User: The target is an acyl carrier protein from Tissierellales: MDKKEIVQSLKKIFSKYFNIDEEFKEENFDKALTGFFSFDYSDLVYLYILIEEIFNITIDGRQLREYRFNTVNGIVKVVMESMPI

The starting binder is a nanobody: QVQLQESGGGLVQAGGSLRLSCAASGSTISNYLVGWYRQAPGKEREFVAAIFRDVLIFYADSVKGRFTISRDNAKNTVYLQMNSLKPEDTAVYYCAVDVGRRGAHRYWGQGTQVTVSS

Here is the predicted structure of the unmutated complex.
Amino acid sequence: MDKKEIVQSLKKIFSKYFNIDEEFKEENFDKALTGFFSFDYSDLVYLYILIEEIFNITIDGRQLREYRFNTVNGIVKVVMESMPI
Amino acid sequence: QVQLQESGGGLVQAGGSLRLSCAASGSTISNYLVGWYRQAPGKEREFVAAIFRDVLIFYADSVKGRFTISRDNAKNTVYLQMNSLKPEDTAVYYCAVDVGRRGAHRYWGQGTQVTVSS
Repeated sequence: MDKKEIVQSLKKIFSKYFNIDEEFKEENFDKALTGFFSFDYSDLVYLYILIEEIFNITIDGRQLREYRFNTVNGIVKVVMESMPI
Repeated sequence: QVQLQESGGGLVQAGGSLRLSCAASGSTISNYLVGWYRQAPGKEREFVAAIFRDVLIFYADSVKGRFTISRDNAKNTVYLQMNSLKPEDTAVYYCAVDVGRRGAHRYWGQGTQVTVSS
């Protein structure tokens, strides 16, 4: 699964589960979810659960910090690193 | 129903350390978001740290590098190691577990007092 496919799936997740549509664009992909996108920490946990389920992956918590999972680009990288080769 | 009991609070001099414990009973908390919050006199309760499984760990900016949240699933317990304590850390510290989306079903402990003297 390449970056474009991951981003398209994240777009659907942000739209369906968080009602974020217009703001989901590349210029905002390095902005903090807890800032620009107004996520609280419960939202980040919910997003984490959705990502594991939808991408059928297990994310290794030892390699994950809130800063890596607190931007769209960070999430894309975590998803790519968590997929089997 | 989950029940939470905090312990480990007390009086400590500035620069000192304390370790808070949040023991849960009535339900296993390993799959829920568990957090520490604090409330100083005359202030609103504020977020300190939270942990979800071994994956997501969050800290308030005011405690980063000084506090460490952890858990022991065998004991159904979450810990807050507080180092380099400052007088502004003085507060009642509460443990909370979120069992619903976005904190819709949050259960609180009774709190433990932490007092940091100069």

How does it sit on the target?

Model: The prediction gives it no reliable placement. All structures and outcomes here are computed, not measured. Numbering runs sequentially along each chain, without an antibody scheme. Substitutions are always in the binder, and each candidate is compared with the incumbent, the best design so far.

User: Leu56, in CDR2, has no assignable contacts yet. Does L56F improve recognition of the target?

Model: Yes, predicted recognition improves, making this the incumbent. Phe56 lies against the target's Val45, Tyr48, Leu64 and Phe69. A broad aromatic ring probably covers this hydrophobic patch better than leucine.

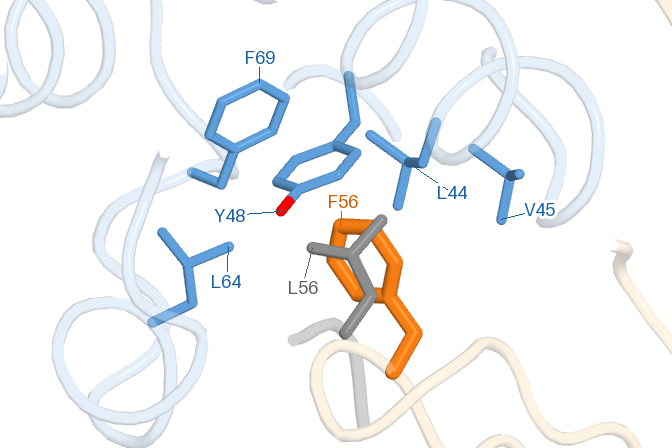
L56F, with the old side chain gray, the new one orange, and target residues including Val45, Tyr48 and Phe69 blue. The close-ups each come from a single predicted structure, whose polar contacts are dashed; the text goes by what most predictions agree on, which may be fewer bonds.

User: Phe58 in CDR2 touches the target's Tyr41 and Leu44, while Ala104 in CDR3 has no lasting partner. What's the binding outcome of F58W+A104R?

Model: A predicted improvement, and both substitutions carry forward. Trp58 additionally reaches target Val45, and binder Leu33 gains target Tyr41. Arg104 finds no steady partner. The larger ring may help, but neither substitution is isolated.

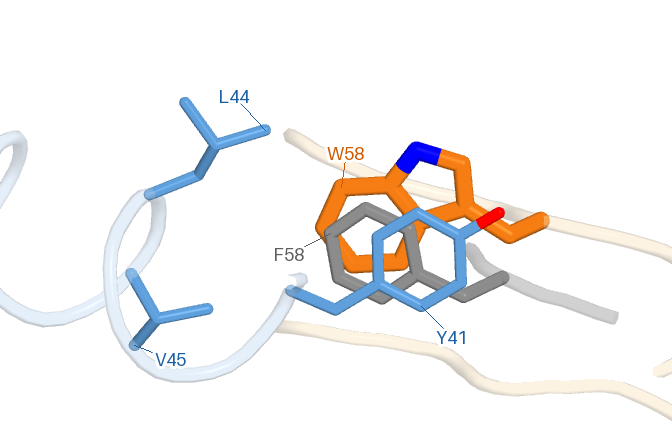
F58W beside target Tyr41, Leu44 and Val45.

User: Phe52 in CDR2 rests on target Val45, Tyr48 and Ile49, Phe56 on Val45, Tyr48 and Phe69, and Asp98 in CDR3 hydrogen-bonds to Ser42. How would you characterise the impact of F52W+F56L+D98Q on the bound state?

Model: The modelled bound state is strongly destabilised, with no dependable pose. Reshaping both aromatic contacts may spoil the fit, though the blame cannot be divided.

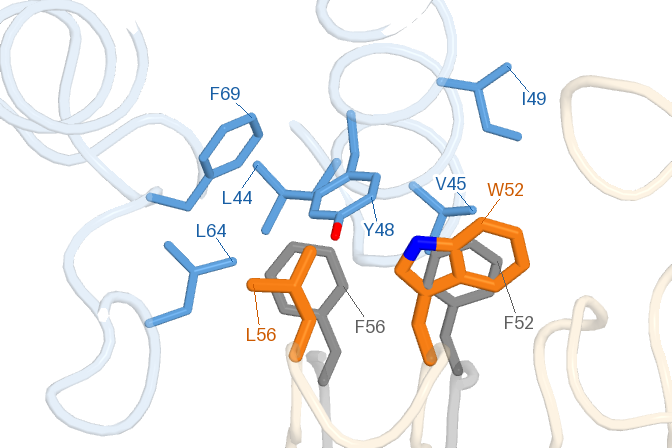
F56L and F52W near target Val45, Tyr48, Ile49 and Phe69.

User: Indicate whether F56L alone, removing the ring from that same patch, raises, lowers or preserves binding.

Model: It lowers predicted binding sharply, and the placement becomes uncertain. Leucine is hydrophobic too, so ring size and shape seem to matter. This could account for the previous result by itself.

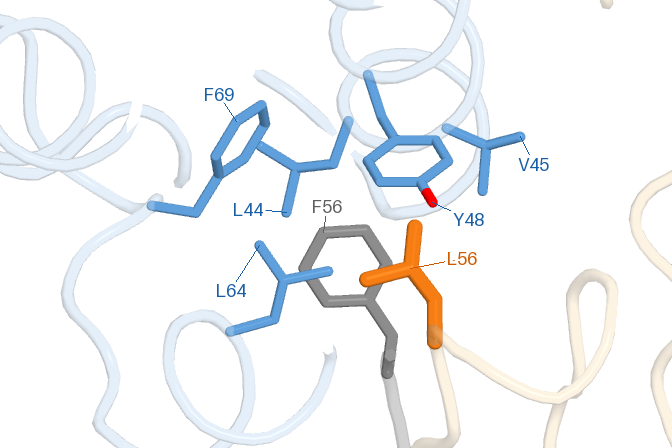
F56L by target Val45, Tyr48 and Phe69.

User: Val55 in CDR2 touches target Tyr48. Arg101 in CDR3 lies on Tyr46 and forms a salt bridge with Glu53. What would you anticipate from V55W+R101K?

Model: A steep predicted decline. The pose shifts, Trp55 meets target Gly61, and Lys101 has no stable partner. Binder Phe56 and Asp98 lose target Phe69 and Ser42 respectively, despite new contacts for binder Arg102. Tryptophan's bulk may displace the loop, although both changes could contribute.

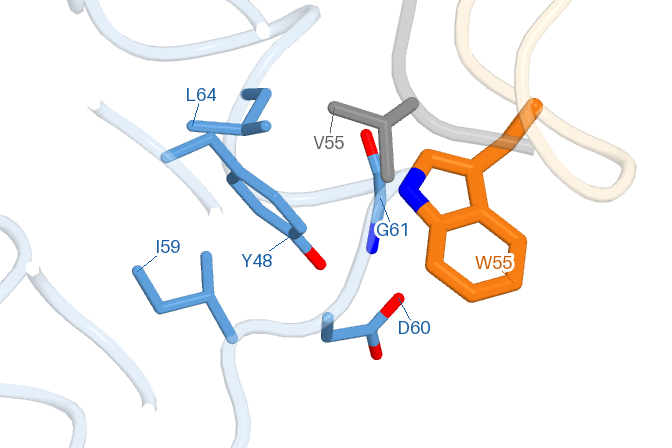
V55W near target Tyr48, Gly61 and Leu64.

User: Leu33 in CDR1 contacts target Tyr41, Ser42 and Val45, Arg53 in CDR2 pairs with Glu52, and Gly103 in CDR3 grazes Ser42. Is my colleague right that L33H+R53Q+G103R binds more poorly than the incumbent?

Model: Yes, far more poorly in the prediction, which settles on no pose. Making a hydrophobic contact polar and removing a salt bridge are both plausible costs.

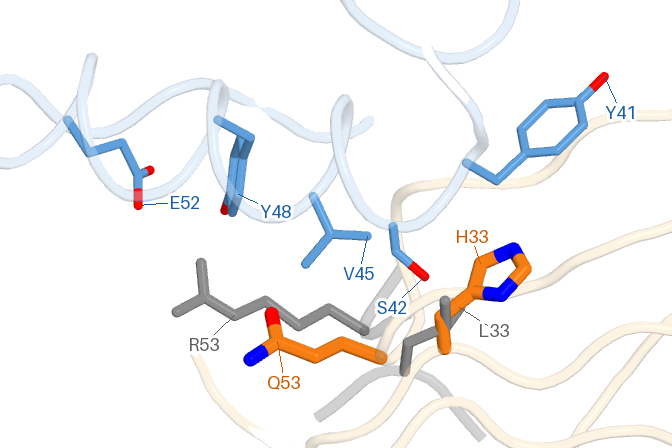
L33H and R53Q with target Tyr41, Ser42, Val45 and Glu52.

User: Arg53 pairs with target Glu52, Asp54 brushes Gly61 and Arg62, and Phe56 covers its hydrophobic patch. Does R53H+D54N+F56D improve recognition?

Model: No, predicted recognition is much worse, without a trustworthy pose. Aspartate would put charge against nonpolar surface, and mostly neutral histidine would poorly replace arginine's salt bridge.

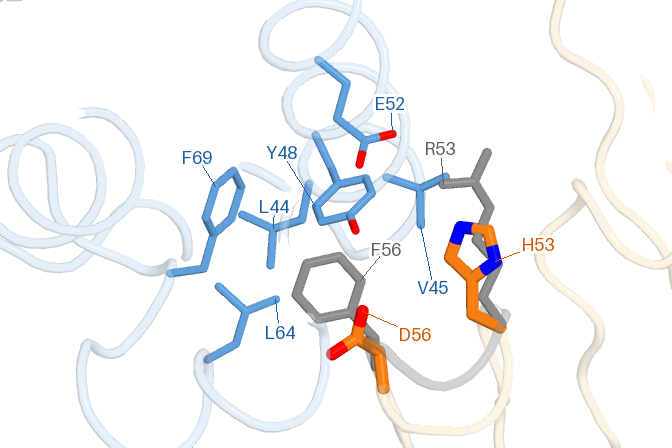
F56D and R53H laid onto the earlier design's pose, near target Val45, Tyr48, Glu52 and Phe69.

User: Phe56 sits on target Val45, Tyr48 and Phe69, Arg101 engages Tyr46 and Glu53, and Gly103 skims Ser42. What's the outcome of F56W+R101K+G103P?

Model: A predicted improvement, so all three enter the incumbent. Trp56 adds target Leu44. Lys101 makes a backbone hydrogen bond with Tyr46 and lies against Ile49 and Glu53, while Pro103 grazes Tyr46. Binder Arg102 gains target Tyr17 and a salt bridge to Glu53, and Arg104 bonds to Ser42's backbone as Asp98 lets go of that serine. A wider ring and a stiffer CDR3 may both help, but neither is isolated. Lysine's presence here makes V55W the likelier earlier culprit.

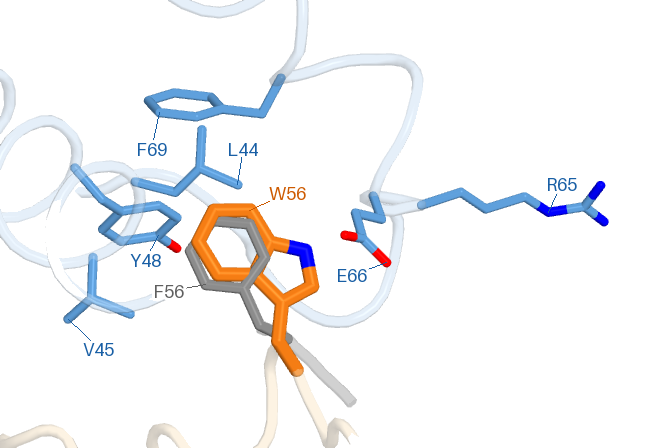
F56W against target Leu44, Val45, Tyr48 and Phe69.

User: Phe52 rests on target Val45, Tyr48 and Ile49, and Gly100 in CDR3 just reaches Tyr46. How does F52Y+G100N affect the bound state?

Model: It is greatly destabilised in the model. Tyr52 keeps the same partners, and Asn100 takes over target Ile49 from Lys101. The contacts explain little, though a buried hydroxyl or lost glycine flexibility might be costly.

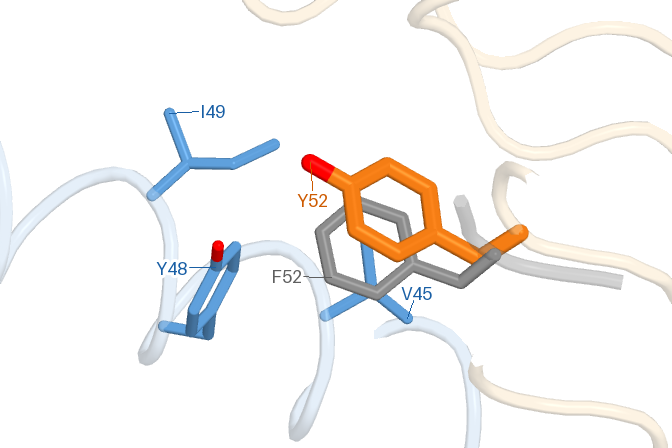
F52Y against target Val45, Tyr48 and Ile49.

User: Leu33 touches target Tyr41, Ser42 and Val45, and Phe52 shares Val45 while reaching Tyr48 and Ile49. Does L33W+F52L raise, lower or preserve binding?

Model: It lowers expected binding greatly, leaving no clear pose. Tryptophan may crowd one spot while leucine underfills the other.

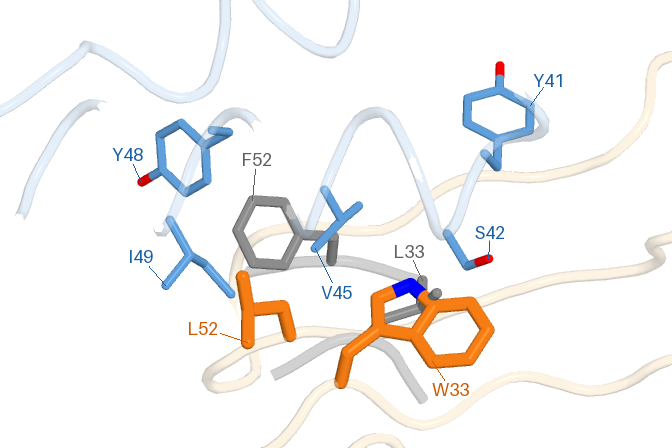
L33W and F52L near target Tyr41, Val45, Tyr48 and Ile49.

User: With Leu33 on those same partners and Gly100 brushing target Tyr46, what would you anticipate from L33E+G100I?

Model: A large predicted decline. Glu33 retains leucine's partners and hydrogen-bonds to target Ser42, which also trades a bond from binder Arg104 for one from Arg106. Ile100 makes no lasting contact. The extra bond may not repay burying a charge, or the loop may need its glycine.

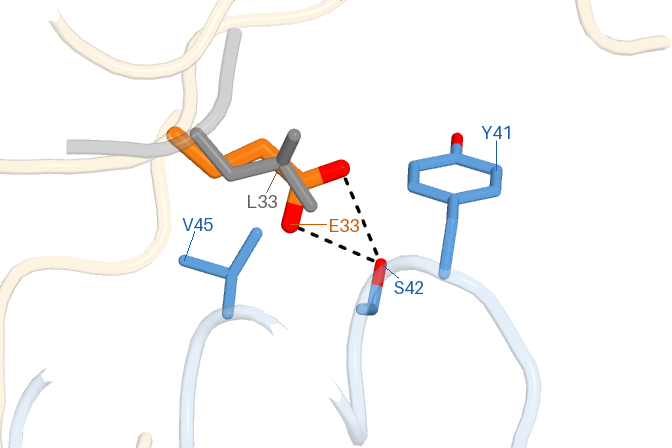
L33E beside target Tyr41, Ser42 and Val45.

User: Trp56 covers target Leu44, Val45, Tyr48 and Phe69, while Lys101 engages Tyr46, Ile49 and Glu53. My colleague expects W56V+K101M to bind more poorly than the incumbent. Is that true?

Model: Yes, predicted binding is far weaker. Val56 touches target Gly61 and Leu64 instead. Met101 keeps the backbone bond and lies against Tyr46 and Leu50. Valine is probably too small for the patch, echoing leucine.

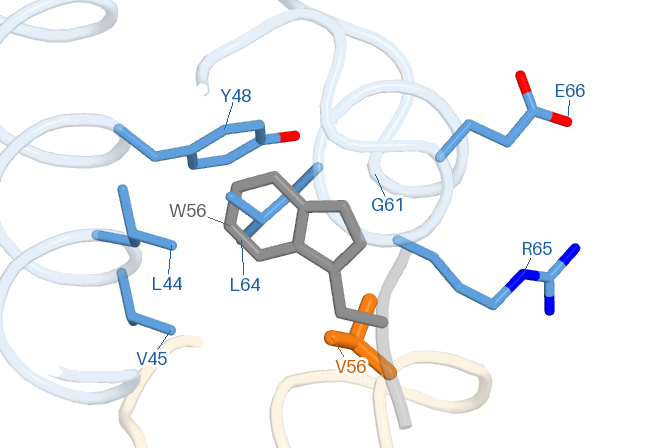
W56V near target Val45, Tyr48, Gly61 and Leu64.

User: Trp58 contacts target Tyr41 and Val45. Arg104 now hydrogen-bonds to Ser42, forms a salt bridge with Asp43 and lies on Tyr46. Does W58F+R104A improve recognition?

Model: No, computed recognition worsens greatly. Phe58 keeps only Tyr41, Ala104 merely grazes Ser42, and neighbouring CDR3 contacts rearrange. Losing arginine's polar network is a plausible cause, though this pair alone cannot establish it.

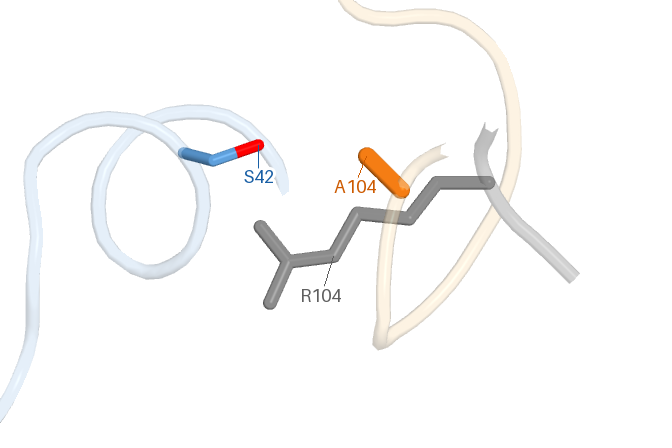
R104A near target Ser42, with the old binder laid onto the new pose.

User: Again Trp58 starts on target Tyr41 and Val45, and Lys101 on Tyr46, Ile49 and Glu53. What's the outcome of W58F+K101G?

Model: No meaningful predicted shift, so the incumbent stays. Phe58 holds both partners and Gly101 preserves the backbone bond to Tyr46, although Arg104 loses a hydrogen bond to Ser42. The lysine side chain seems dispensable and phenylalanine adequate, which points toward W56V and R104A in the preceding losses.

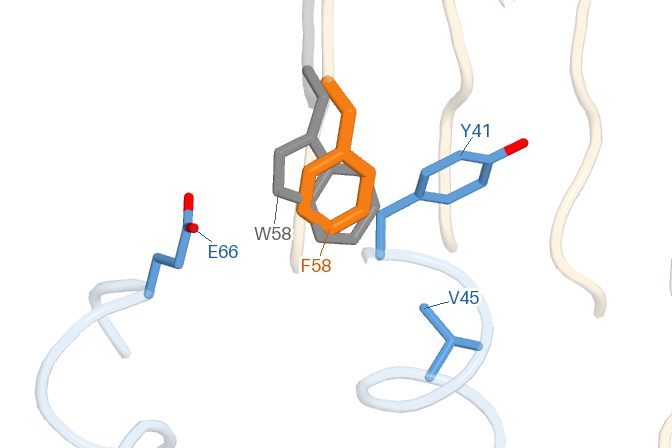
W58F beside target Tyr41 and Val45.

User: Phe52 lies on target Val45, Tyr48 and Ile49, and Arg53 pairs with Glu52. Arg102 bonds to Tyr17, touches Ile54 and pairs with Glu53. How does F52M+R53I+R102L affect the bound state?

Model: It is severely destabilised in the prediction, and no convincing pose emerges. The ring and the charges facing the target's glutamates disappear together, so any of them could matter.

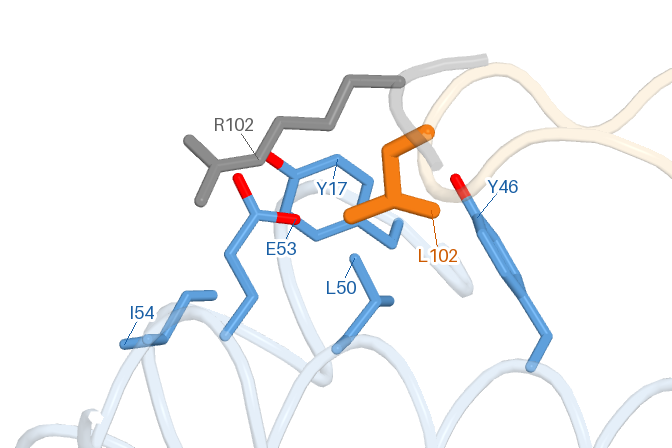
R102L laid onto the earlier design's pose, near target Tyr17, Glu53 and Ile54.

User: Trp58 rests on target Tyr41 and Val45. Does W58V raise, lower or preserve binding?

Model: It lowers predicted binding substantially. Val58 retains only Tyr41. Binder Trp56 gains that tyrosine but loses target Tyr48 and Phe69, and binder Val55 also loses Tyr48. A ring at 58 probably helps hold its neighbours in place.

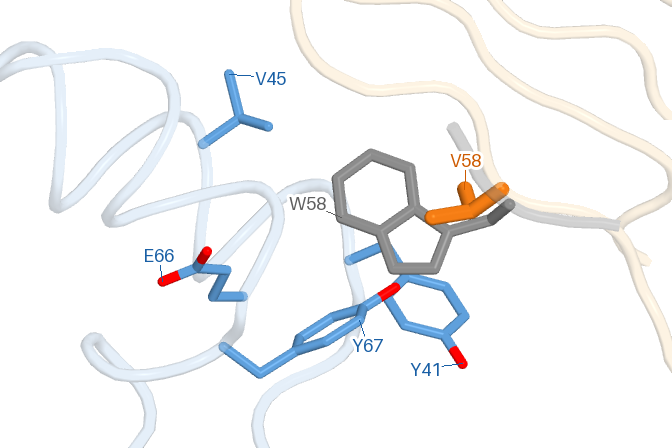
W58V beside target Tyr41 and Val45.

User: Trp56 covers target Leu44, Val45, Tyr48 and Phe69. What would you anticipate from W56Y?

Model: A large predicted decline, with the placement unresolved. Since phenylalanine served earlier, a ring alone seems insufficient, and tyrosine's hydroxyl may be unwelcome in this nonpolar patch.

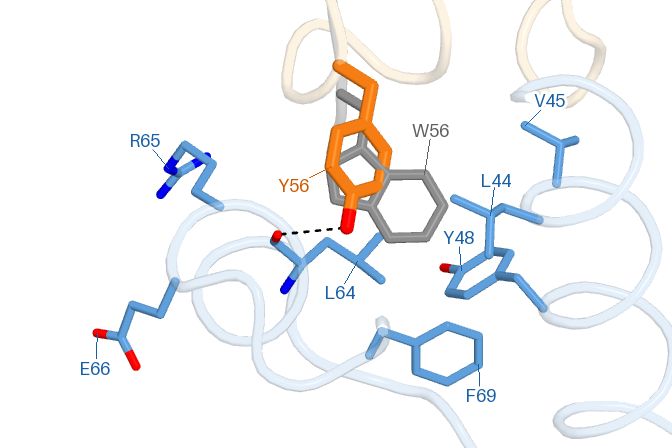
W56Y near target Leu44, Val45, Tyr48 and Phe69.

User: Which design is best overall, and what does this target want?

Model: The best carries L56W+F58W+R101K+G103P+A104R. It is predicted to bind far better than the start, with moderate confidence in the interface.

Its sequence is: QVQLQESGGGLVQAGGSLRLSCAASGSTISNYLVGWYRQAPGKEREFVAAIFRDVWIWYADSVKGRFTISRDNAKNTVYLQMNSLKPEDTAVYYCAVDVGKRPRHRYWGQGTQVTVSS

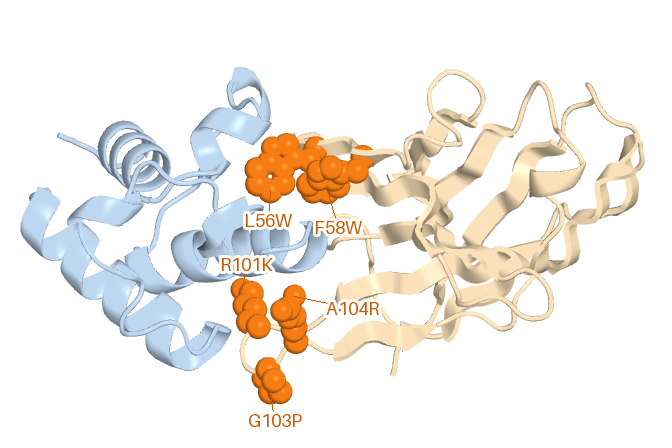
The whole final complex, with the target pale blue, the binder pale orange, and side chains that differ from the start as orange spheres.

The predictions favor hydrophobic coverage of the target's helical surface around Tyr41, Leu44, Val45, Tyr48, Ile49 and Phe69. The clearest preferences are for tryptophan or phenylalanine at binder positions 56 and 58. Leu33 and Phe52 complete that surface and are best retained, although their replacements always came with other changes.

Around this core, the predictions favor arginines facing acidic residues: binder Arg53 with target Glu52, Arg102 with Glu53, and Arg104 with Asp43. That evidence also comes from combined substitutions. Position 101 appears to contribute mainly through its backbone.

They disfavor smaller aliphatic residues at 56 or 58 and tyrosine at 56. More tentatively, they argue against charge in the hydrophobic core, bulk at 55 and replacing Gly100.